# Reshaping a nanobody against FlgC

The starting design is a 124-residue nanobody modelled against the helices of FlgC, a flagellar basal body rod protein from Methylobacterium.

Target: MGEVTGRDLAIGGMRVQAARLRVIMENLANAESTAATPGGDPYRRRHVLFEPVGEDPSPRLRVAANTSAFPLRRMADHPAADAAGLVKLPNVNSVAETMDLRNAIGAYQKNLDVVSAFERIEQATIDVLKA

Starting nanobody: QVKLEESGGGLVQAGGSLRLSCAASERADRVGLMAWFRQAPGAEREFVAVILWRGGPTYYADSVKGRFTISRDNAKVTVYLQMNNLKREDTAVYFCAVDVFGDSRTGRPDFLYWGQGTQVTVSS

In silico complex, binder last:
Amino acid sequence: MGEVTGRDLAIGGMRVQAARLRVIMENLANAESTAATPGGDPYRRRHVLFEPVGEDPSPRLRVAANTSAFPLRRMADHPAADAAGLVKLPNVNSVAETMDLRNAIGAYQKNLDVVSAFERIEQATIDVLKA
Amino acid sequence: QVKLEESGGGLVQAGGSLRLSCAASERADRVGLMAWFRQAPGAEREFVAVILWRGGPTYYADSVKGRFTISRDNAKVTVYLQMNNLKREDTAVYFCAVDVFGDSRTGRPDFLYWGQGTQVTVSS
Repeated sequence: MGEVTGRDLAIGGMRVQAARLRVIMENLANAESTAATPGGDPYRRRHVLFEPVGEDPSPRLRVAANTSAFPLRRMADHPAADAAGLVKLPNVNSVAETMDLRNAIGAYQKNLDVVSAFERIEQATIDVLKA
Repeated sequence: QVKLEESGGGLVQAGGSLRLSCAASERADRVGLMAWFRQAPGAEREFVAVILWRGGPTYYADSVKGRFTISRDNAKVTVYLQMNNLKREDTAVYFCAVDVFGDSRTGRPDFLYWGQGTQVTVSS
């Protein structure tokens, strides 16, 4: 592996944040996706895990389900209600997911700003050589 | 509070094109990312495309990359999805999602708003 540049790290960071954005938005899109059967499990929150791959500036990404407990709500007429009238709701906290969404957007933008800065420096160097 | 008006869905033959639009009833400077999702019958709602603030970077699901194009008109606070070379697998209800910044003066939190959905049906 050759030398990893700041630009390469920023591109890797953009890929990481894009993956997080997808998962966060999918959690938000399914925040009310309950089971079709009595007492069944609803949509389970997902998150991205990062594993280093040698000197690659982009780690390997995996999507895993969150094992935290499902909130319960009494909704006796709901198809997913158990014998006690309780429905398991997705373990997605929409406020927390929205905060994570904004963090991922911000991180994506910071990495893009770094890439853009490298491109401006490169263009300025080219312009000097043409003069 | 924020109202989303989706349009442009319908029935189209495979290989055809459609253009979806979604207009938000919100000030342009309070709107962040705008996105499209879709939900086929019996499936979870899945990500299609997103365009970041200021008409910036776009990101697509692998299944639509190269065929779909997301764009936005900041003045009209409207997001578009141009869908080309449509396939039967693209049949779904399409939802727009619009990110709206909160307002600490009124206590309104940051929130991602969802449209009611528009049906896209791709026939043989």

The nanobody's framework residues Phe37 and Phe47 lie against the target helix carrying Met25 and Glu26, and its Glu44 forms a salt bridge with target Arg46. CDR2 reaches target Tyr108, while Asp99 and Asp110 in CDR3 both pair with target Arg102. Numbering runs sequentially along each chain rather than following an antibody scheme.

Every structure and every effect on binding here is computed rather than measured. Each mutant is built on the best design so far, called the reference, and compared with it.

## L52I and F111Q

Would L52I with F111Q disrupt binding? No, predicted binding improves. In CDR2, Ile52 keeps leucine's contact with target Tyr108 and adds Leu21, so its branched shape may suit this hydrophobic patch. In CDR3, Gln111 grazes target Thr98, where phenylalanine also brushed Arg102.

Elsewhere, binder Arg54 gains a salt bridge to target Asp113, and binder Asp99 meets target Leu101. The credit can't be divided, and both mutations enter the reference.

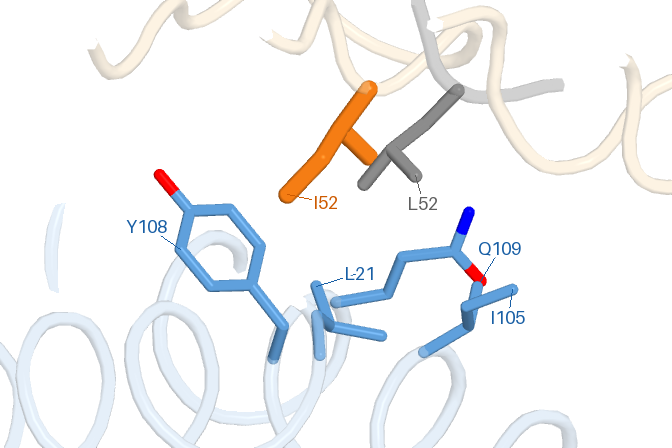
L52I beside target Leu21, Ile105, Tyr108 and Gln109, with the old side chain gray, the new one orange and target residues blue. Only one of the repeated predictions is pictured each time, with dashes for its possible hydrogen bonds; only those that persist from model to model count as bonds in the text.

## L33W and F101W

How does predicted affinity change with L33W and F101W? It falls steeply, and the model can no longer place the nanobody reliably. In the reference, CDR1's Leu33 sits against target Met25 and Ile105, and CDR3's Phe101 against target Arg102. Tryptophan may be too bulky for the leucine's space, though this pair alone can't establish that.

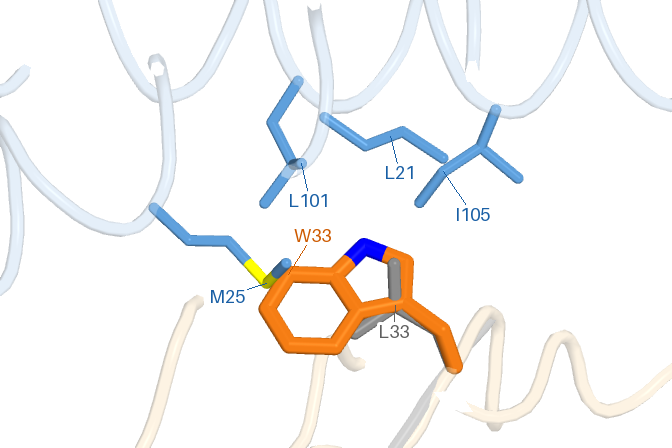
L33W laid onto the earlier pose, near target Leu21, Met25, Leu101 and Ile105.

## G56N and Y59N

Is there any benefit from G56N and Y59N? Yes, a large predicted one. Both lie in CDR2, where position 56 has no lasting target contact before or after. Tyr59 rested on target Ala18 and Tyr108, hydrogen-bonding to the latter, while Asn59 instead hydrogen-bonds to target Arg22.

A small amide plausibly suits that arginine, although Asn56 could also help by influencing the loop. Both are carried forward.

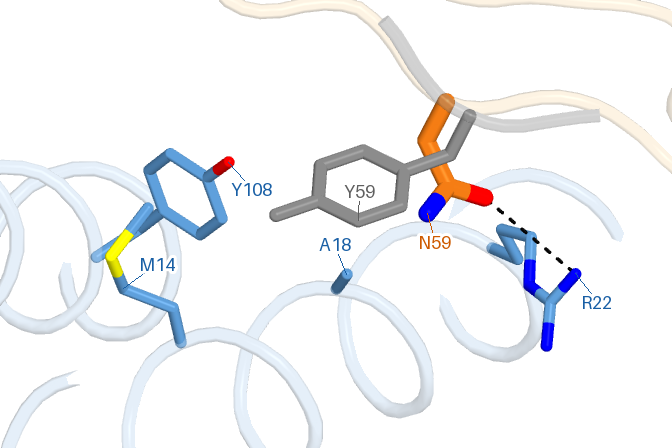
Y59N with target Met14, Ala18, Arg22 and Tyr108.

## Q111F

Does Q111F weaken or strengthen the association? It is predicted to weaken it greatly. The restored CDR3 phenylalanine skims target Thr98 and Arg102, where glutamine skimmed only Thr98. Such faint contacts don't explain the drop.

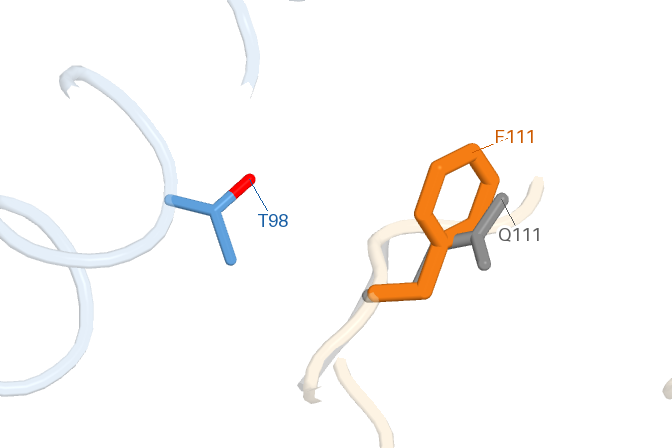
Q111F next to target Thr98.

## G32Y and L112R

Is G32Y with L112R an upgrade or a downgrade? A severe predicted downgrade, with no trustworthy binding pose. CDR1's Gly32 only grazed target Arg102, while CDR3's Leu112 rested on target Leu28. A charge probably sits poorly against that leucine, but the bulky tyrosine could also be responsible.

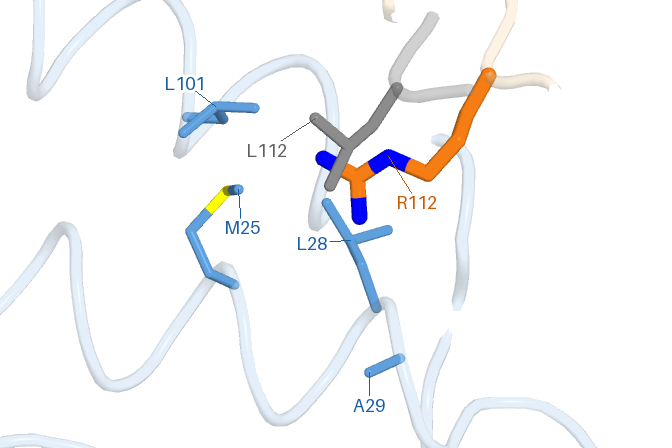
L112R near target Met25, Leu28, Ala29 and Leu101.

## R54T and D99E

Will FlgC be bound less tightly after R54T and D99E? Yes, far less tightly by prediction, and the pose becomes uncertain. CDR2's Arg54 lay along target Gln109 and paired with Asp113, a salt bridge threonine cannot make. CDR3's Asp99 touched target Leu101 and Ile105 and paired with Arg102. Glutamate keeps that charge but extends it farther, so either mutation could contribute.

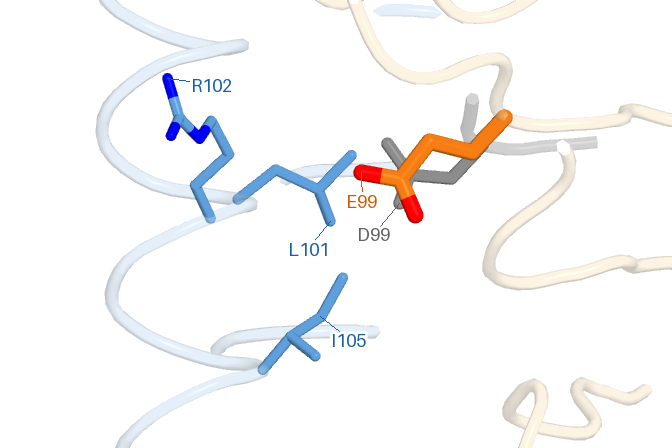
D99E with target Leu101, Arg102 and Ile105.

## I52A

Would I52A disrupt binding? Yes, the prediction is severe disruption, with no dependable placement. Binder Ile52 contacted target Leu21, Tyr108 and Gln109. Alanine's lone methyl group probably leaves that space unfilled.

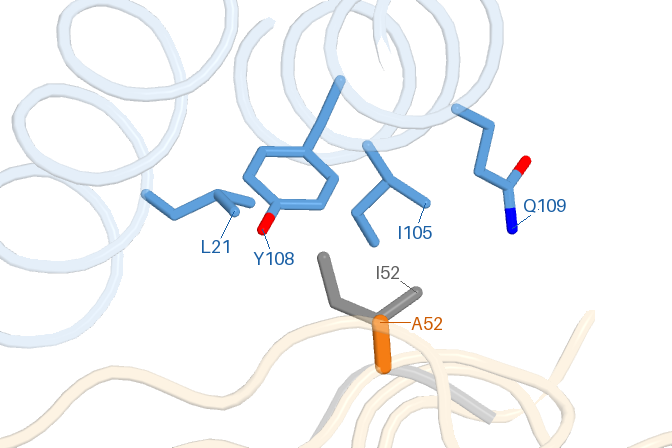
I52A laid onto the earlier pose, beside target Leu21, Ile105, Tyr108 and Gln109.

## R54I

What happens to predicted affinity with R54I? It plunges, and the model settles on no convincing pose. Isoleucine might replace the arginine's packing against target Gln109, but it offers no charge to Asp113. This single mutation suggests that arginine's reach or charge matters here.

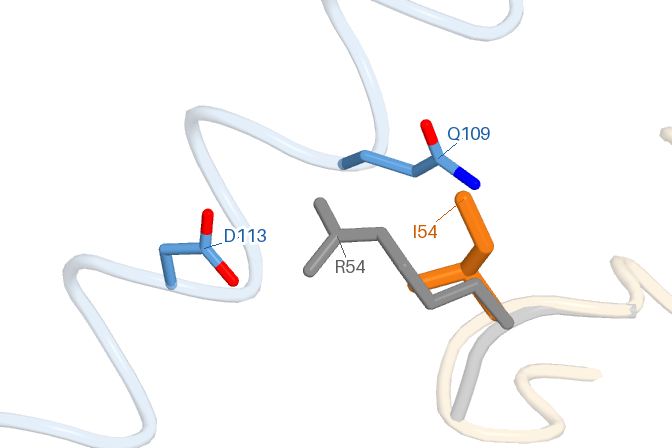
R54I laid onto the earlier pose, near target Gln109 and Asp113.

## R54S and D110S

Does binding benefit from R54S and D110S? No, they are a major predicted liability. Binder Ser54 still touches target Gln109 but loses the salt bridge to Asp113. In CDR3, Ser110 trades the salt bridge to target Arg102 for glancing contact with it and Thr98. Losing both charge pairs is a likely cause, though their shares are unknown.

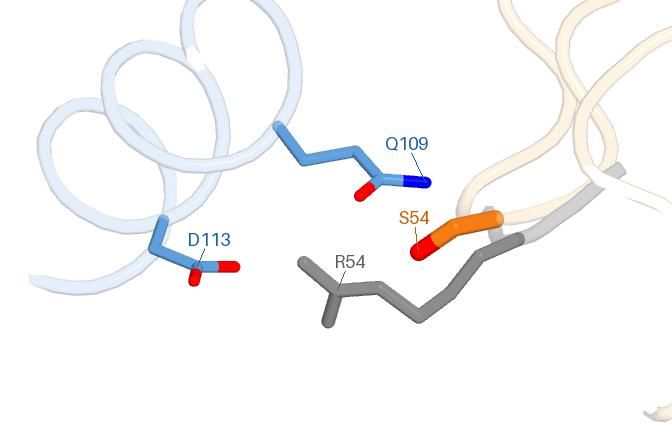
R54S with target Gln109 and Asp113.

## D99F

Does D99F weaken or strengthen the association? It strengthens it in the model. The binder gives up a salt bridge to target Arg102, but Phe99 packs against that arginine as well as target Leu101 and Ile105. A ring probably suits this largely greasy surface better than a carboxylate, and binder Asp110 still pairs with the arginine. D99F joins the reference.

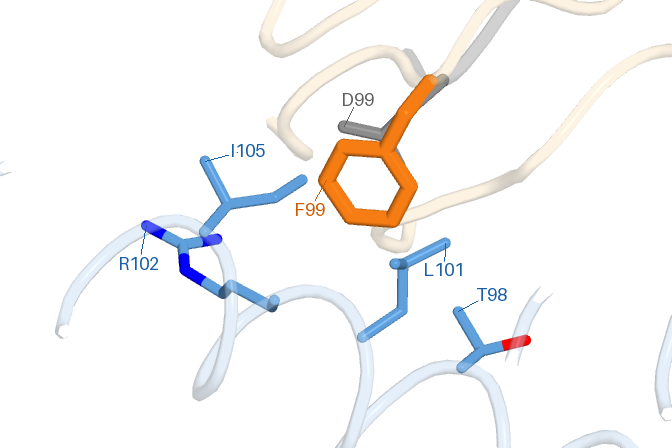
D99F among target Thr98, Leu101, Arg102 and Ile105.

## G32M

Is G32M an upgrade or a downgrade? Neither; the prediction is a sideways move. Binder Gly32 brushed target Ile105, whereas methionine leans on Arg102. Binder Phe99 gains target Thr98, and binder Leu112 loses target Leu101. These shifts bring no net gain, so glycine stays.

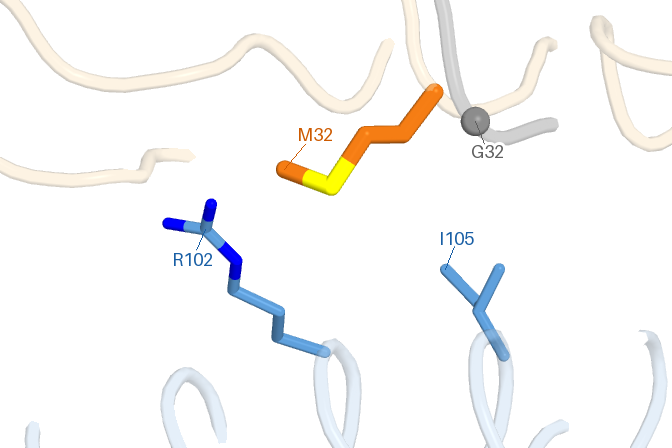
G32M beside target Arg102 and Ile105.

## G32P and G102N

Will FlgC be held less tightly after G32P and G102N? No, about equally tightly in the model. Binder Pro32 firms up glycine's faint contact with target Ile105, and Asn102 in CDR3 turns a graze of target Arg102 into a hydrogen bond. Binder Leu112 also reaches target Met25.

Binder Arg54, however, loses its salt bridge to target Asp113. The gains may offset that loss, or the arginine may offer more than this one pairing. Neither mutation is kept.

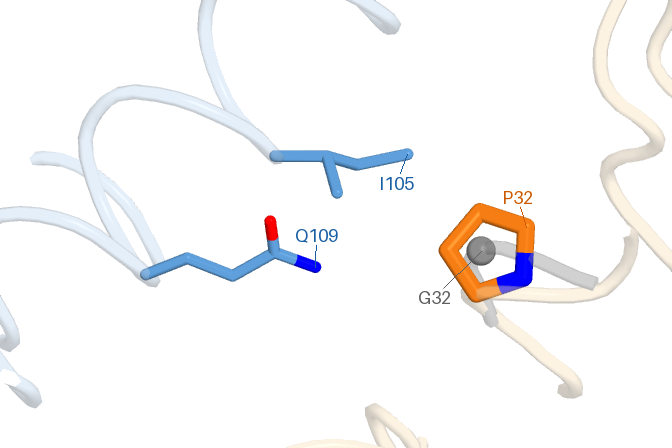
G32P near target Ile105 and Gln109.

## Q111F alongside Phe99

Would Q111F disrupt binding in the present reference? No, predicted binding looks undisturbed. Either side chain merely brushes target Thr98. The same mutation was very costly when the binder had Asp99, so its effect seems to depend on the rest of CDR3, in a way the contacts leave unexplained. Gln111 stays.

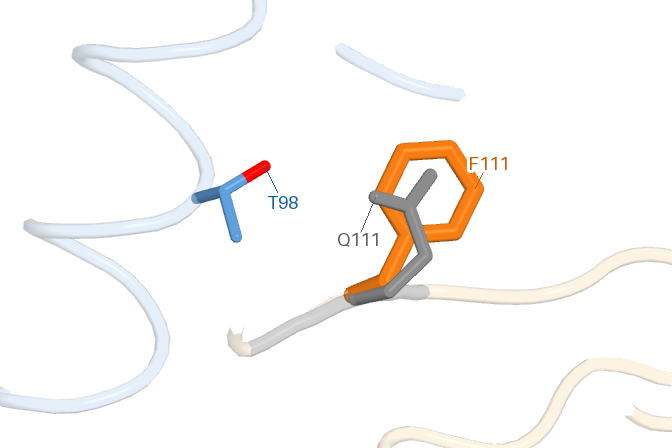
Q111F beside target Thr98.

## A35Y and V50I

How does predicted affinity respond to A35Y and V50I? It falls. CDR1's Tyr35 touches target Met25 as alanine did, while CDR2's Ile50 keeps Met25 but loses valine's contact with Leu21. Binder Asp62 gains a salt bridge to target Arg22, and binder Leu112 leaves target Leu101. Two larger side chains may crowd the methionine, though neither can be blamed alone.

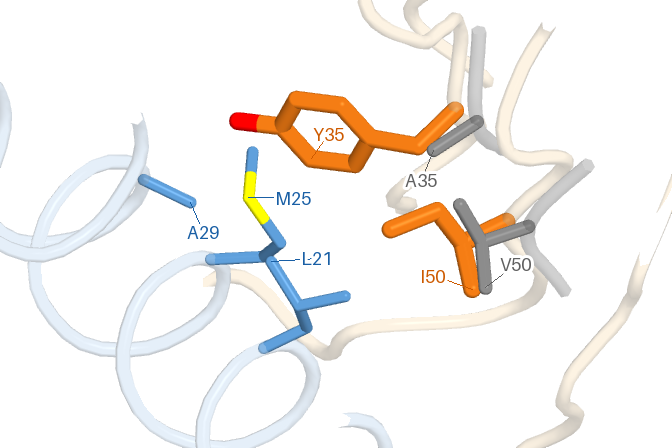
V50I and A35Y with target Leu21, Met25 and Ala29.

## P57V and D110Q

Is anything gained from P57V and D110Q? No predicted benefit, and no harm. CDR2's Val57 keeps proline's contact with target Tyr108 but loses target Leu112. Binder Gln110 still lies against target Arg102, with a hydrogen bond replacing the salt bridge, and binder Phe101 gains target Ile105. A neutral polar partner seems adequate for the arginine here, but the reference stands.

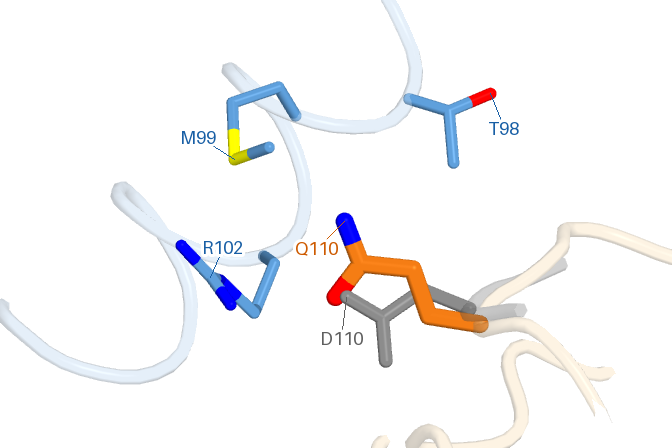
D110Q near target Thr98, Met99 and Arg102.

## V50P

Does V50P weaken or strengthen the association? It is predicted to weaken it. Binder Pro50 keeps target Leu21 but loses Met25. The binder's Arg54, Pro57 and Leu112 also lose packing against target Gln109, Tyr108 and Leu101, respectively.

New contacts from binder Asn59 to target Ala18 and binder Phe99 to target Thr98 don't compensate. Proline's constrained backbone may shift how the nanobody sits.

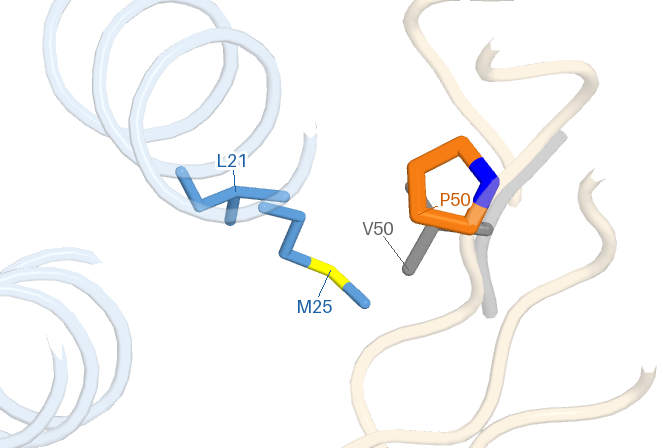
V50P beside target Leu21 and Met25.

## F101W and L112F

Is F101W with L112F an upgrade or a downgrade? Neither, by prediction. Binder Trp101 keeps target Arg102 and adds Ile105, while binder Phe112 keeps target Leu28 and Leu101 and adds Met25. The extra contact brings no clear gain, and the reference is unchanged. Tolerance of Trp101 here points toward L33W in the earlier tryptophan pair, although the background differs.

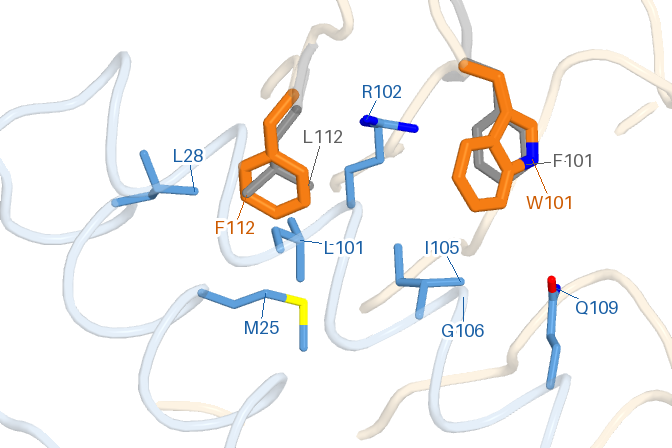
L112F and F101W with target Met25, Leu28, Leu101, Arg102, Ile105 and Gln109.

## The resulting design

The best design carries L52I, G56N, Y59N, D99F and F111Q. It is predicted to bind far better than the starting nanobody, with a confidently modelled interface.

Final nanobody: QVKLEESGGGLVQAGGSLRLSCAASERADRVGLMAWFRQAPGAEREFVAVIIWRGNPTNYADSVKGRFTISRDNAKVTVYLQMNNLKREDTAVYFCAVFVFGDSRTGRPDQLYWGQGTQVTVSS

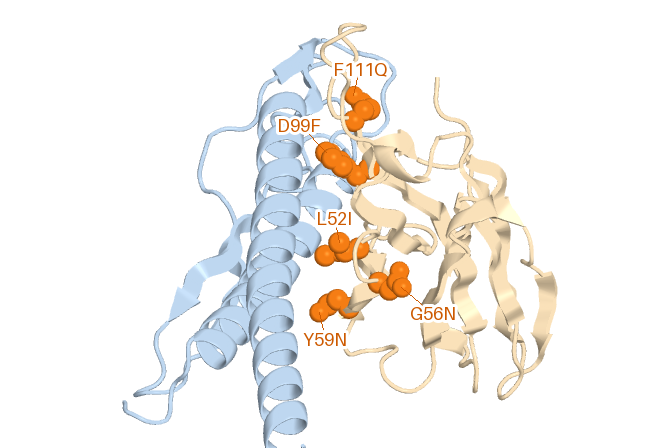
The final complex, with the target pale blue, the binder pale orange and side chains that differ from the start as orange spheres.

## What FlgC wants from a binder

The predictions favor well-fitted hydrophobic side chains across the target's helices. Binder Leu33, Ala35 and Val50 gather around target Met25, Ile52 meets target Leu21 and Tyr108, and Phe99 covers target Leu101, Arg102 and Ile105. Leucine or phenylalanine at binder position 112 suits target Leu28. Framework residues Phe37, Glu44, Arg45 and Phe47 keep their contacts from start to finish, though none was mutated.

Among polar residues, the predictions favor binder Arg54 by target Gln109 and Asp113, Asn59 (introduced with Asn56) by target Arg22, and aspartate or glutamine at 110 by target Arg102.

They argue against replacing binder Arg54, shrinking Ile52 to alanine or putting proline at 50. On the less direct evidence of paired mutations, they also discourage extra bulk around target Met25 and a positive charge against target Leu28.